Mutations in a nanobody designed against a dTTP/UTP pyrophosphatase

The target is dTTP/UTP pyrophosphatase from Lachnospiraceae: MIDQQDVLVLASQSPRRRELLSRVGIAFRVTPSTVEERITKTAPDEVVRELSFQKAEDVASKEPEGVWVLGADTVVALAGKILGKPADAEEAKDMLRQLSGRSHSVYTGVTLYRRMDGKTTAETFSEETKVTFYPMTEDEICRYVDSGDPMDKAGAYGIQGPAAAFIQCIEGDYNNVVGLPVAAVYQRWKEILRHGK

The starting nanobody, numbered sequentially along its chain: EVQLVESGGGLVQPGGSLRLSCAASGFSFSVSYMSWVRQAPGKGLEWIGQINVLDSARYNPSLKSLVTISRDNSKNTLYLQMNSLRAEDTATYYCARNFRGTPGYSIDALDYWGQGTTVTVSS

Predicted complex (target, then binder):
């Protein structure tokens, strides 16, 4: 029987984050956040930290006391500018033209949050992975956008899909680009379980 | 403090043109998505378009032929150019901000709004 105190609550519906937590053997369940995002920061690392906290706090308010909640937020940033999801295929192509042959960064913010005895404990951090693209031809961009893979992804690409062909290298954690720096999460969760039991 | 102040509204005859401005302050304008939204009297909010952090604009398909969105990052100013105006374009026009964009052209993600400027198209 799994101790419910050892079950992390993931404040995300992301299939990629669920897969990553499962892969490293973290016991978890999902309670999606419904908070309206409020961004007061500008720097991408600060934005993802702020949003990860808001999501963890929202879900923690809906969960029993003593439950640990994991909030996360991921952005793609080119020259300090956060790229959202493309609104249509033409915007996806424009984003890919800007990423082509250049380096950009993916930031994920993570918050581990618990309410207990009127107190809040929160650990918030961010992870940066630098991604470098090969130059892409117009045909390659168009074929990739036509696949539909870009349309639900920040920066108009996903590293697990066909865009893998265009990624020259990364500096940092690959899983951070997927959607969660799960190694760093595992290490923090291990320490929480060791001390907080 | 985030502030968005629209200007340039007023009375214009059918077929006329008008350029609205939105002066922005209290945030890093050039790294934000910016949107225009309007509300005709007695109607709901209608999204007009947005400009992304790469200065590429996208528009509501029903309004695309009538409007152009641009901005001047050195002046922290967003613009809406409207041409060939019709009586049904009478509305209050708002500028708004979304730091990460508005997927699916939704207005729900707009986190700061101006007070609006009224445009009246009347013969």
């Amino acid at each position: 029987m799994i101790d419910q105190q050892d079950v992390l609550v993931l404040a995300s519906q992301s299939p990629r984050r669920r897969e990553l937590l499962s892969r490293v053997g973290i016991a978890f369940r999902v309670t999606p956040s419904t908070v309206e995002e409020r961004i007061t920061k500008t720097a991408p690392d600060e934005v993802v930290r702020e949003l990860s906290f808001q999501k963890a706090e929202d879900v923690a308010s809906k969960e029993p006391e003593g439950v640990w909640v994991l909030g996360a937020d991921t952005v793609v940033a080119l020259a300090g500018k956060i790229l959202g999801k493309p609104a249509d295929a033409e915007e996806a192509k424009d984003m890919l033209r800007q990423l082509s042959g250049r380096s950009h960064s993916v930031y994920t913010g993570v918050t581990l949050y618990r309410r207990m005895d009127g107190k809040t404990t929160a650990e918030t951090f961010s992870e940066e992975t630098k991604v470098t693209f090969y130059p892409m031809t117009e045909d390659e961009i168009c074929r990739y956008v036509d696949s539909g893979d870009p349309m639900d992804k920040a920066g108009a690409y996903g590293i697990q899909g066909p865009a893998a062909a265009f990624i020259q290298c990364i500096e940092g954690d690959y899983n951070n680009v997927v959607g969660l720096p799960v190694a760093a999460v595992y290490q923090r969760w291990k320490e929480i379980l060791r001390h907080g039991k | 403090e985030v502030q968005l102040v629209e200007s340039g509204g007023g009375l214009v005859q059918p077929g006329g043109s008008l350029r609205l401005s939105c002066a922005a302050s209290g945030f890093s304008f050039s790294v934000s998505y910016m949107s225009w939204v309007r509300q005709a009297p007695g109607k709901g909010l209608e999204w007009i378009g947005q400009i992304n952090v790469l200065d590429s604009a996208r528009y509501n398909p029903s309004l695309k032929s009538l409007v152009t969105i641009s901005r001047d990052n050195s002046k922290n100013t967003l613009y809406l150019q409207m041409n060939s105006l019709r009586a049904e374009d009478t509305a209050t026009y708002y500028c708004a901000r979304n730091f990460r964009g508005t997927p699916g052209y939704s207005i729900d993600a707009l986190d700061y709004w101006g007070q609006g400027t009224t445009v009246t198209v009347s013969s």

All structures and outcomes here are computed predictions, and none has been checked by measurement.

The first mutant combines S30W, R100I and Y105N. Beforehand, binder S30 grazes target K81, binder R100 forms salt bridges with target E37 and D73, and binder Y105 hydrogen-bonds to target D88. Predicted affinity falls, and the starting design stays. The mutant cannot be placed reliably on the target. Removing a positive charge from between two carboxylates is the obvious suspect, though R100I is not tested alone.

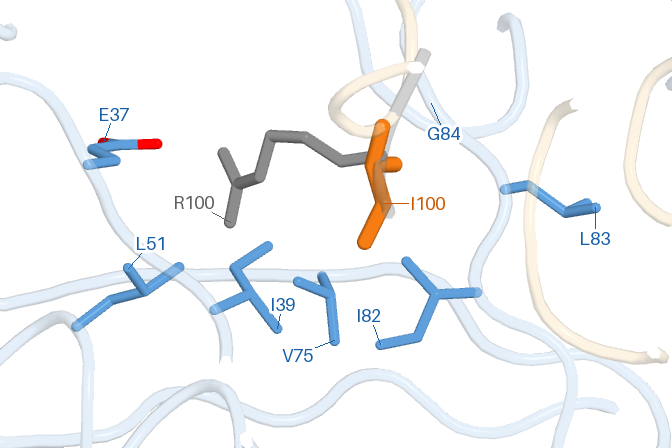
R100I, with the old side chain gray, the new one orange and target residues, including E37, I39 and I82, blue. These views use one predicted model apiece and draw its polar contacts as dashes; the text follows the consensus of the predictions, so the two can differ.

Next come R58Y and Y105G. Binder R58 lies against target D88, E90 and E91 and forms salt bridges with D88 and D94, while binder Y105 also bonds to that D88. The pair is predicted to bind better than the start, and both mutations are kept. Binder Y58 rests on target E90, E91 and D94 and hydrogen-bonds to D94; binder G105 only brushes target A87. This acidic helix apparently accepts a ring and a hydroxyl in place of a countercharge, although trimming position 105 may contribute.

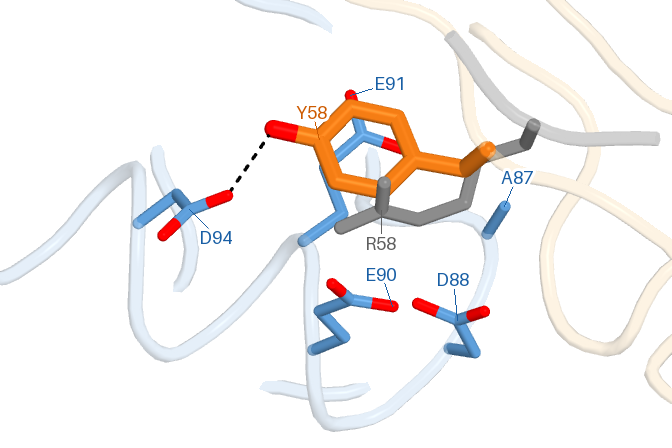
R58Y beside target D88, E90, E91 and D94.

Q50H, V53W and Y59R all fall in CDR2. Binder Q50 touches target A87 and hydrogen-bonds to E91, binder V53 leans on target K81, and binder Y59 hardly reaches target D88. The computed binding call is a loss. Binder H50 retains the bond to target E91 and binder W53 covers target K81 and L83, but binder L54 loses contact with those two residues. The bulky indole may simply displace its neighbour.

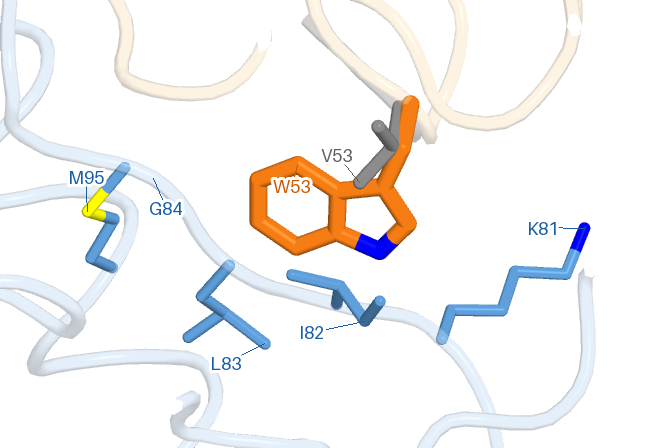
V53W near target K81, I82 and L83.

Another mutant carries F27L, F99V and G101K. Binder F99 sits among the hydrophobic target residues I39, V47, L51, V75 and I82, while binder F27 and G101 skim target I39 and K85, respectively. These mutations leave a weaker predicted binder. V99 makes no lasting contact, and binder K101 gains a backbone hydrogen bond to target K85 but approaches target K55. Binder R100 also loses its main-chain bond to target K85. Lost packing and repulsion between lysines are both plausible causes.

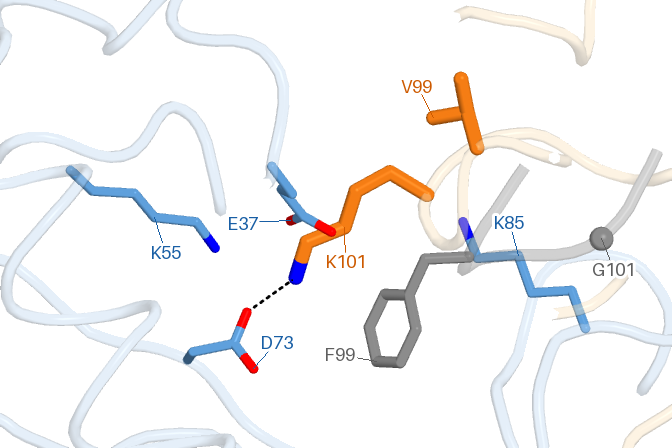
F99V and G101K near target E37, K55, D73 and K85, with the old binder laid onto the new pose.

Y33F, V53Q and R97S follow. Binder Y33 and R97 hydrogen-bond to the target backbone at G84 and E37, respectively, and binder V53 touches target K81. Against the best design so far, modelled binding is stronger, so all three go forward. Binder F33 contacts target G84 and M95, binder Q53 lies on target I82 and L83 and bonds to the I82 backbone, and binder S97 has no stable partner. Binder V2 and G26 also pick up target R38. A polar residue at 53 may suit the strand's available backbone, but the credit cannot be divided.

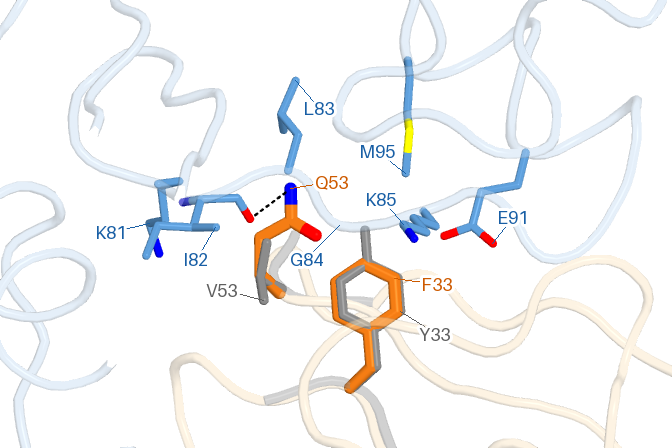
Y33F and V53Q with target I82, L83, G84 and M95.

G26E, L54Y and Y59L are tried together. The backbone of binder G26 bonds to target R38, binder L54 rests on target K81, and binder Y59 grazes target D88. Predicted affinity drops sharply, and no dependable pose remains to explain why. Glutamate might disturb a backbone shape that needs glycine, or tyrosine might be too large at 54.

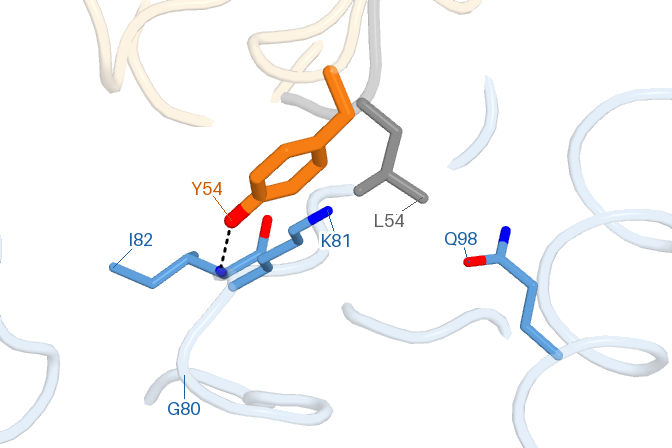
L54Y near target K81, I82 and Q98.

Q53M and G105Y replace the binder glutamine bonded to the backbone of target I82 and the binder glycine beside target A87. This mutant is expected to bind far worse than the best design so far, and its placement is uncertain. Methionine cannot donate glutamine's hydrogen bond, and restoring tyrosine at 105 may crowd CDR3.

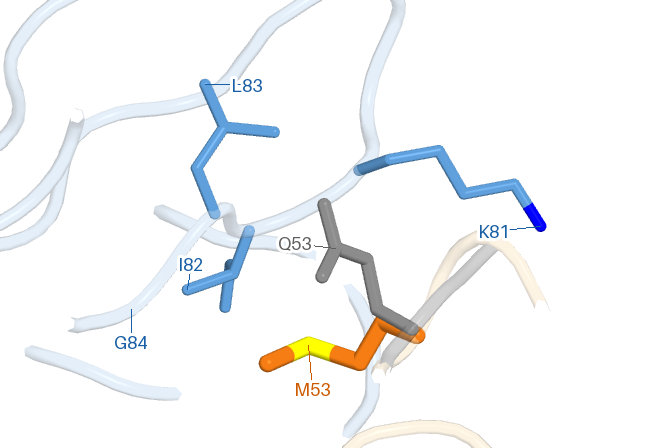
Q53M alongside target K81, I82, L83 and G84.

With L54N and T102D, the binder exchanges a leucine lying on target K81 and a threonine lightly touching target K85, P86 and A87. The binding prediction is a large loss. No convincing complex emerges, so the reasons are conjecture: asparagine offers less nonpolar surface, and aspartate brings negative charge toward a site already rich in carboxylates.

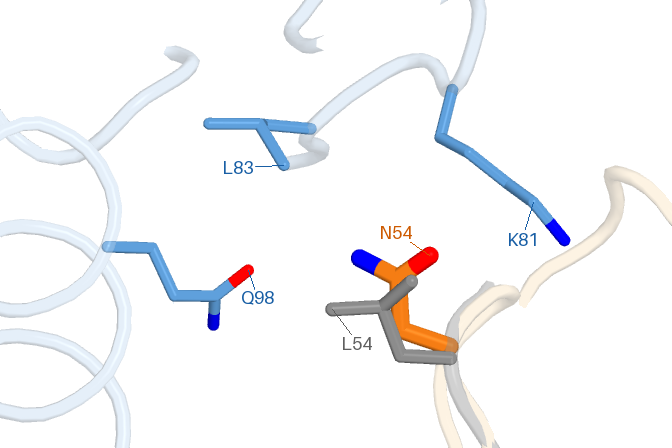
L54N near target K81, L83 and Q98, with the mutant laid onto the earlier design's pose.

F33L and Y58D change two aromatic residues. Binder F33 contacts target G84 and M95, and binder Y58 covers target E90, E91 and D94. The mutations leave the binder far weaker in the prediction, without a trustworthy pose. An aspartate facing three target carboxylates is probably repelled, and leucine may fill the space at 33 less well than a ring.

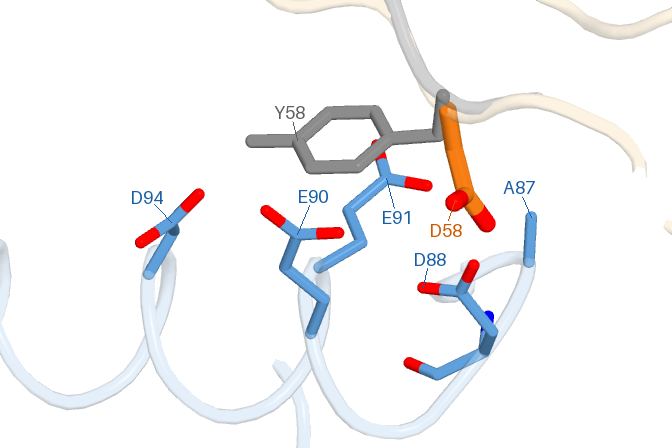
Y58D near target E90, E91 and D94, with the mutant laid onto the earlier design's pose.

F33Y alone returns a hydroxyl to the binder ring that sits on target G84 and M95. Compared with the best design so far, predicted binding is stronger, and the tyrosine is kept. It touches target G84 and E91 and hydrogen-bonds to E91 and the K85 backbone. Neighbouring contacts shift too, with binder L54 regaining target L83 and binder Q53 losing its bond to target I82. The hydroxyl seems to suit these polar surroundings, which suggests that the earlier gain came despite Y33F.

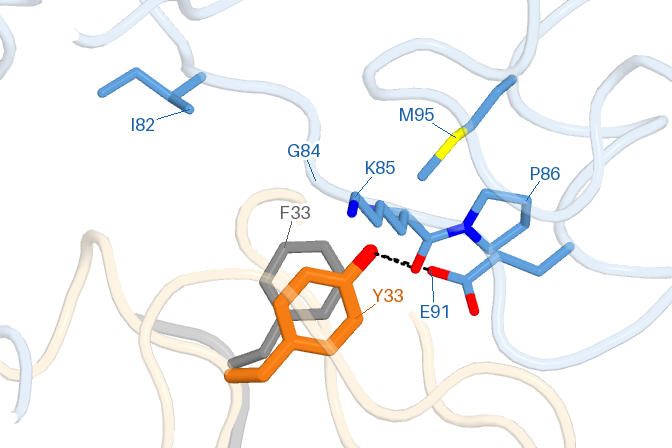
F33Y among target G84, K85, E91 and M95.

The next pair is S28R and Y59F. Binder S28 pairs its main chain with target I39 and makes further hydrogen bonds to the backbone of I39, T40 and K41; binder Y59 just reaches target D88. Predicted affinity shows a large loss. Binder R28 keeps the main-chain pairing and the bond to target T40 but gives up the other bonds, while binder F59 remains peripheral. Serine may fit this loop more neatly, but these modest changes do not fully explain so large a drop.

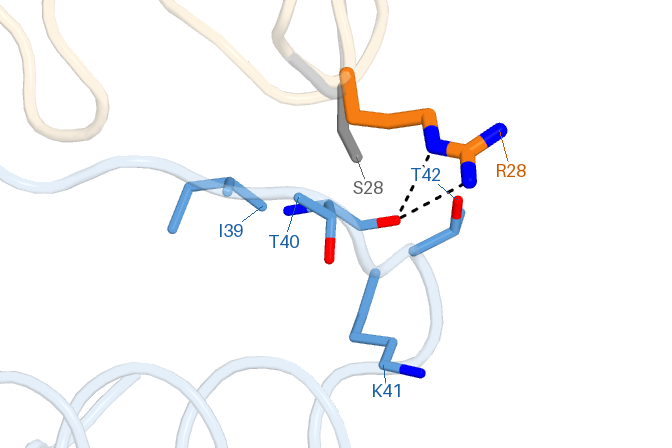
S28R against target I39, T40, K41 and T42.

Q53T comes with P103W. At this stage binder Q53 touches target I82 and bonds to the G84 backbone, and binder P103 lies on target K85. The mutant is modelled as a better binder than the best design so far, and both mutations are retained. Binder T53 hydrogen-bonds to the backbone of target I82, and binder W103 spreads across target P86, D88, M151 and D152. Binder Y33 trades its bonds to target K85 and E91 for one to the G84 backbone. The indole's broader footprint and the compact donor at 53 could both help.

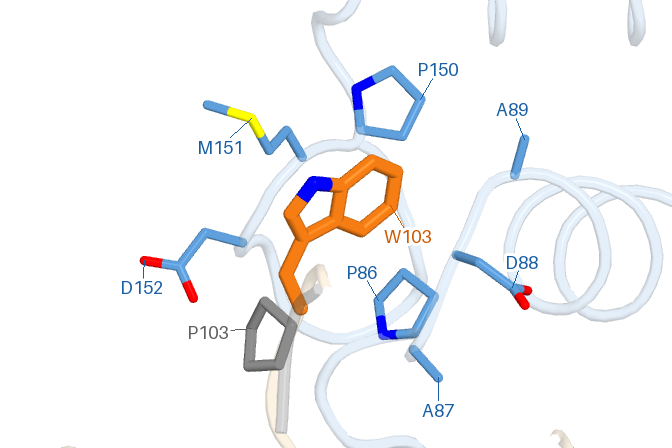
P103W with target P86, D88, M151 and D152.

G26M and G101Q add side chains to two binder glycines, the first bonded through its backbone to target R38 and the second brushing target K85. The computed call is a large loss of binding, with no reliable pose. Every mutant altering either glycine has fared worse, so these loops may need the room or backbone freedom that glycine gives, although neither is changed alone.

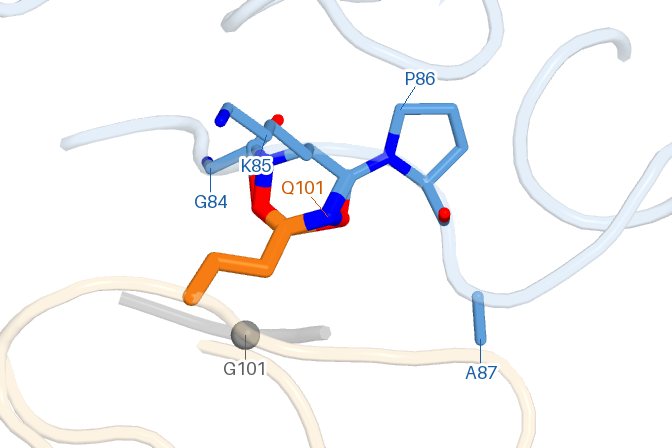
G101Q near target G84, K85, P86 and A87.

V31R and W103I replace the binder valine on target T42 and the binder tryptophan spanning target P86, D88, M151 and D152. They leave a much weaker predicted binder. Binder R31 bonds to the backbone of target T42 but comes close to the positively charged target K81, and binder I103 reaches only target K85 and D152. Charge repulsion and a smaller contact surface are both likely contributors.

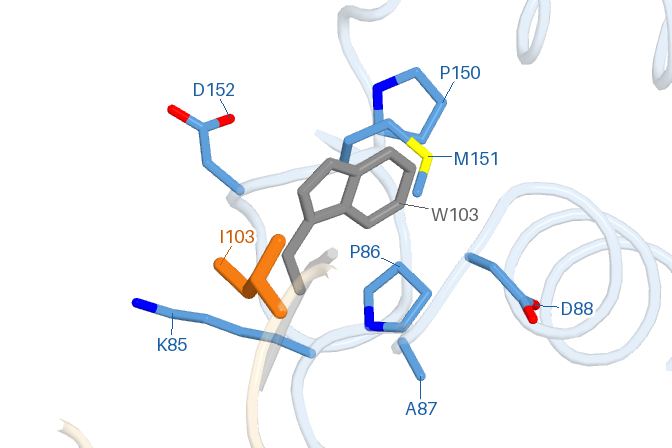
W103I near target K85, P86, M151 and D152.

F99T is a single mutation of the binder ring now lying along target E37, R38 and I39. Relative to the best design so far, computed binding is weaker, so phenylalanine stays. Binder T99 hydrogen-bonds to target E37 and still touches I39, while binder Q50 loses its bond to the backbone of target K85. The new polar contact apparently cannot replace the ring's surface, in keeping with the mutant containing F99V.

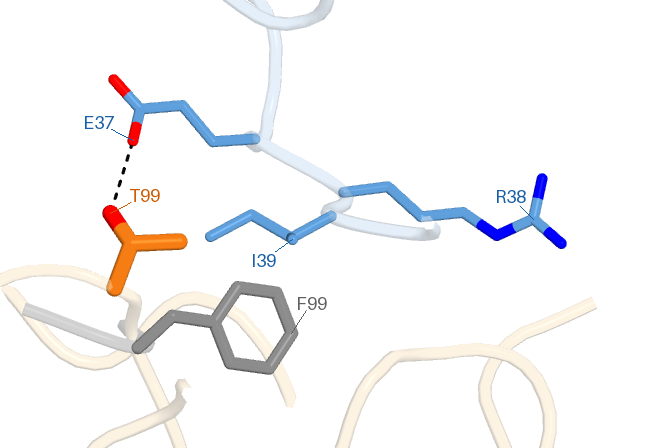
F99T beside target E37, R38 and I39.

The best design overall is the one produced by Q53T and P103W. It differs from the start by V53T, R58Y, R97S, P103W and Y105G, and is predicted to bind far better, with a confidently modelled interface.

Its sequence is: EVQLVESGGGLVQPGGSLRLSCAASGFSFSVSYMSWVRQAPGKGLEWIGQINTLDSAYYNPSLKSLVTISRDNSKNTLYLQMNSLRAEDTATYYCASNFRGTWGGSIDALDYWGQGTTVTVSS

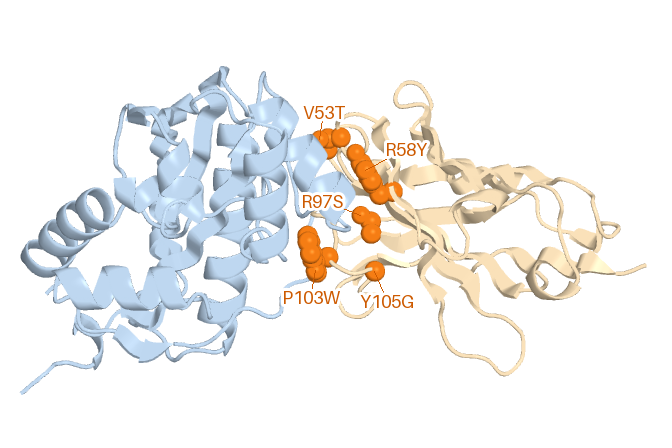
The final complex, with the target pale blue, the binder pale orange and side chains that differ from the start as orange spheres.

The predictions favor a binder that lays aromatic rings on this target and hydrogen-bonds to its exposed backbone. Single mutations support tyrosine over phenylalanine at binder 33, beside target G84, and phenylalanine over threonine at binder 99, along target E37 to I39. Combined mutations suggest tyrosine at binder 58 on the acidic helix, tryptophan at 103 across target P86 and M151, and a polar donor such as threonine at binder 53 by the strand. Around these, binder S28 holds the backbone of target I39 to K41, binder L54 covers target K81 and L83, binder Q50 and N52 bond to target E91, and binder R100 pairs with target E37 and D73.

With less certainty, because the mutations came in groups, the predictions also favor glycine at binder 26, 101 and 105, and leaving binder Y59 alone, though its contacts do not show why. They argue against shrinking the interface rings, removing the charge at binder 100, putting large hydrophobic residues at 53, and bringing like charges together, whether an acid at binder 58 or a base at binder 31 or 101.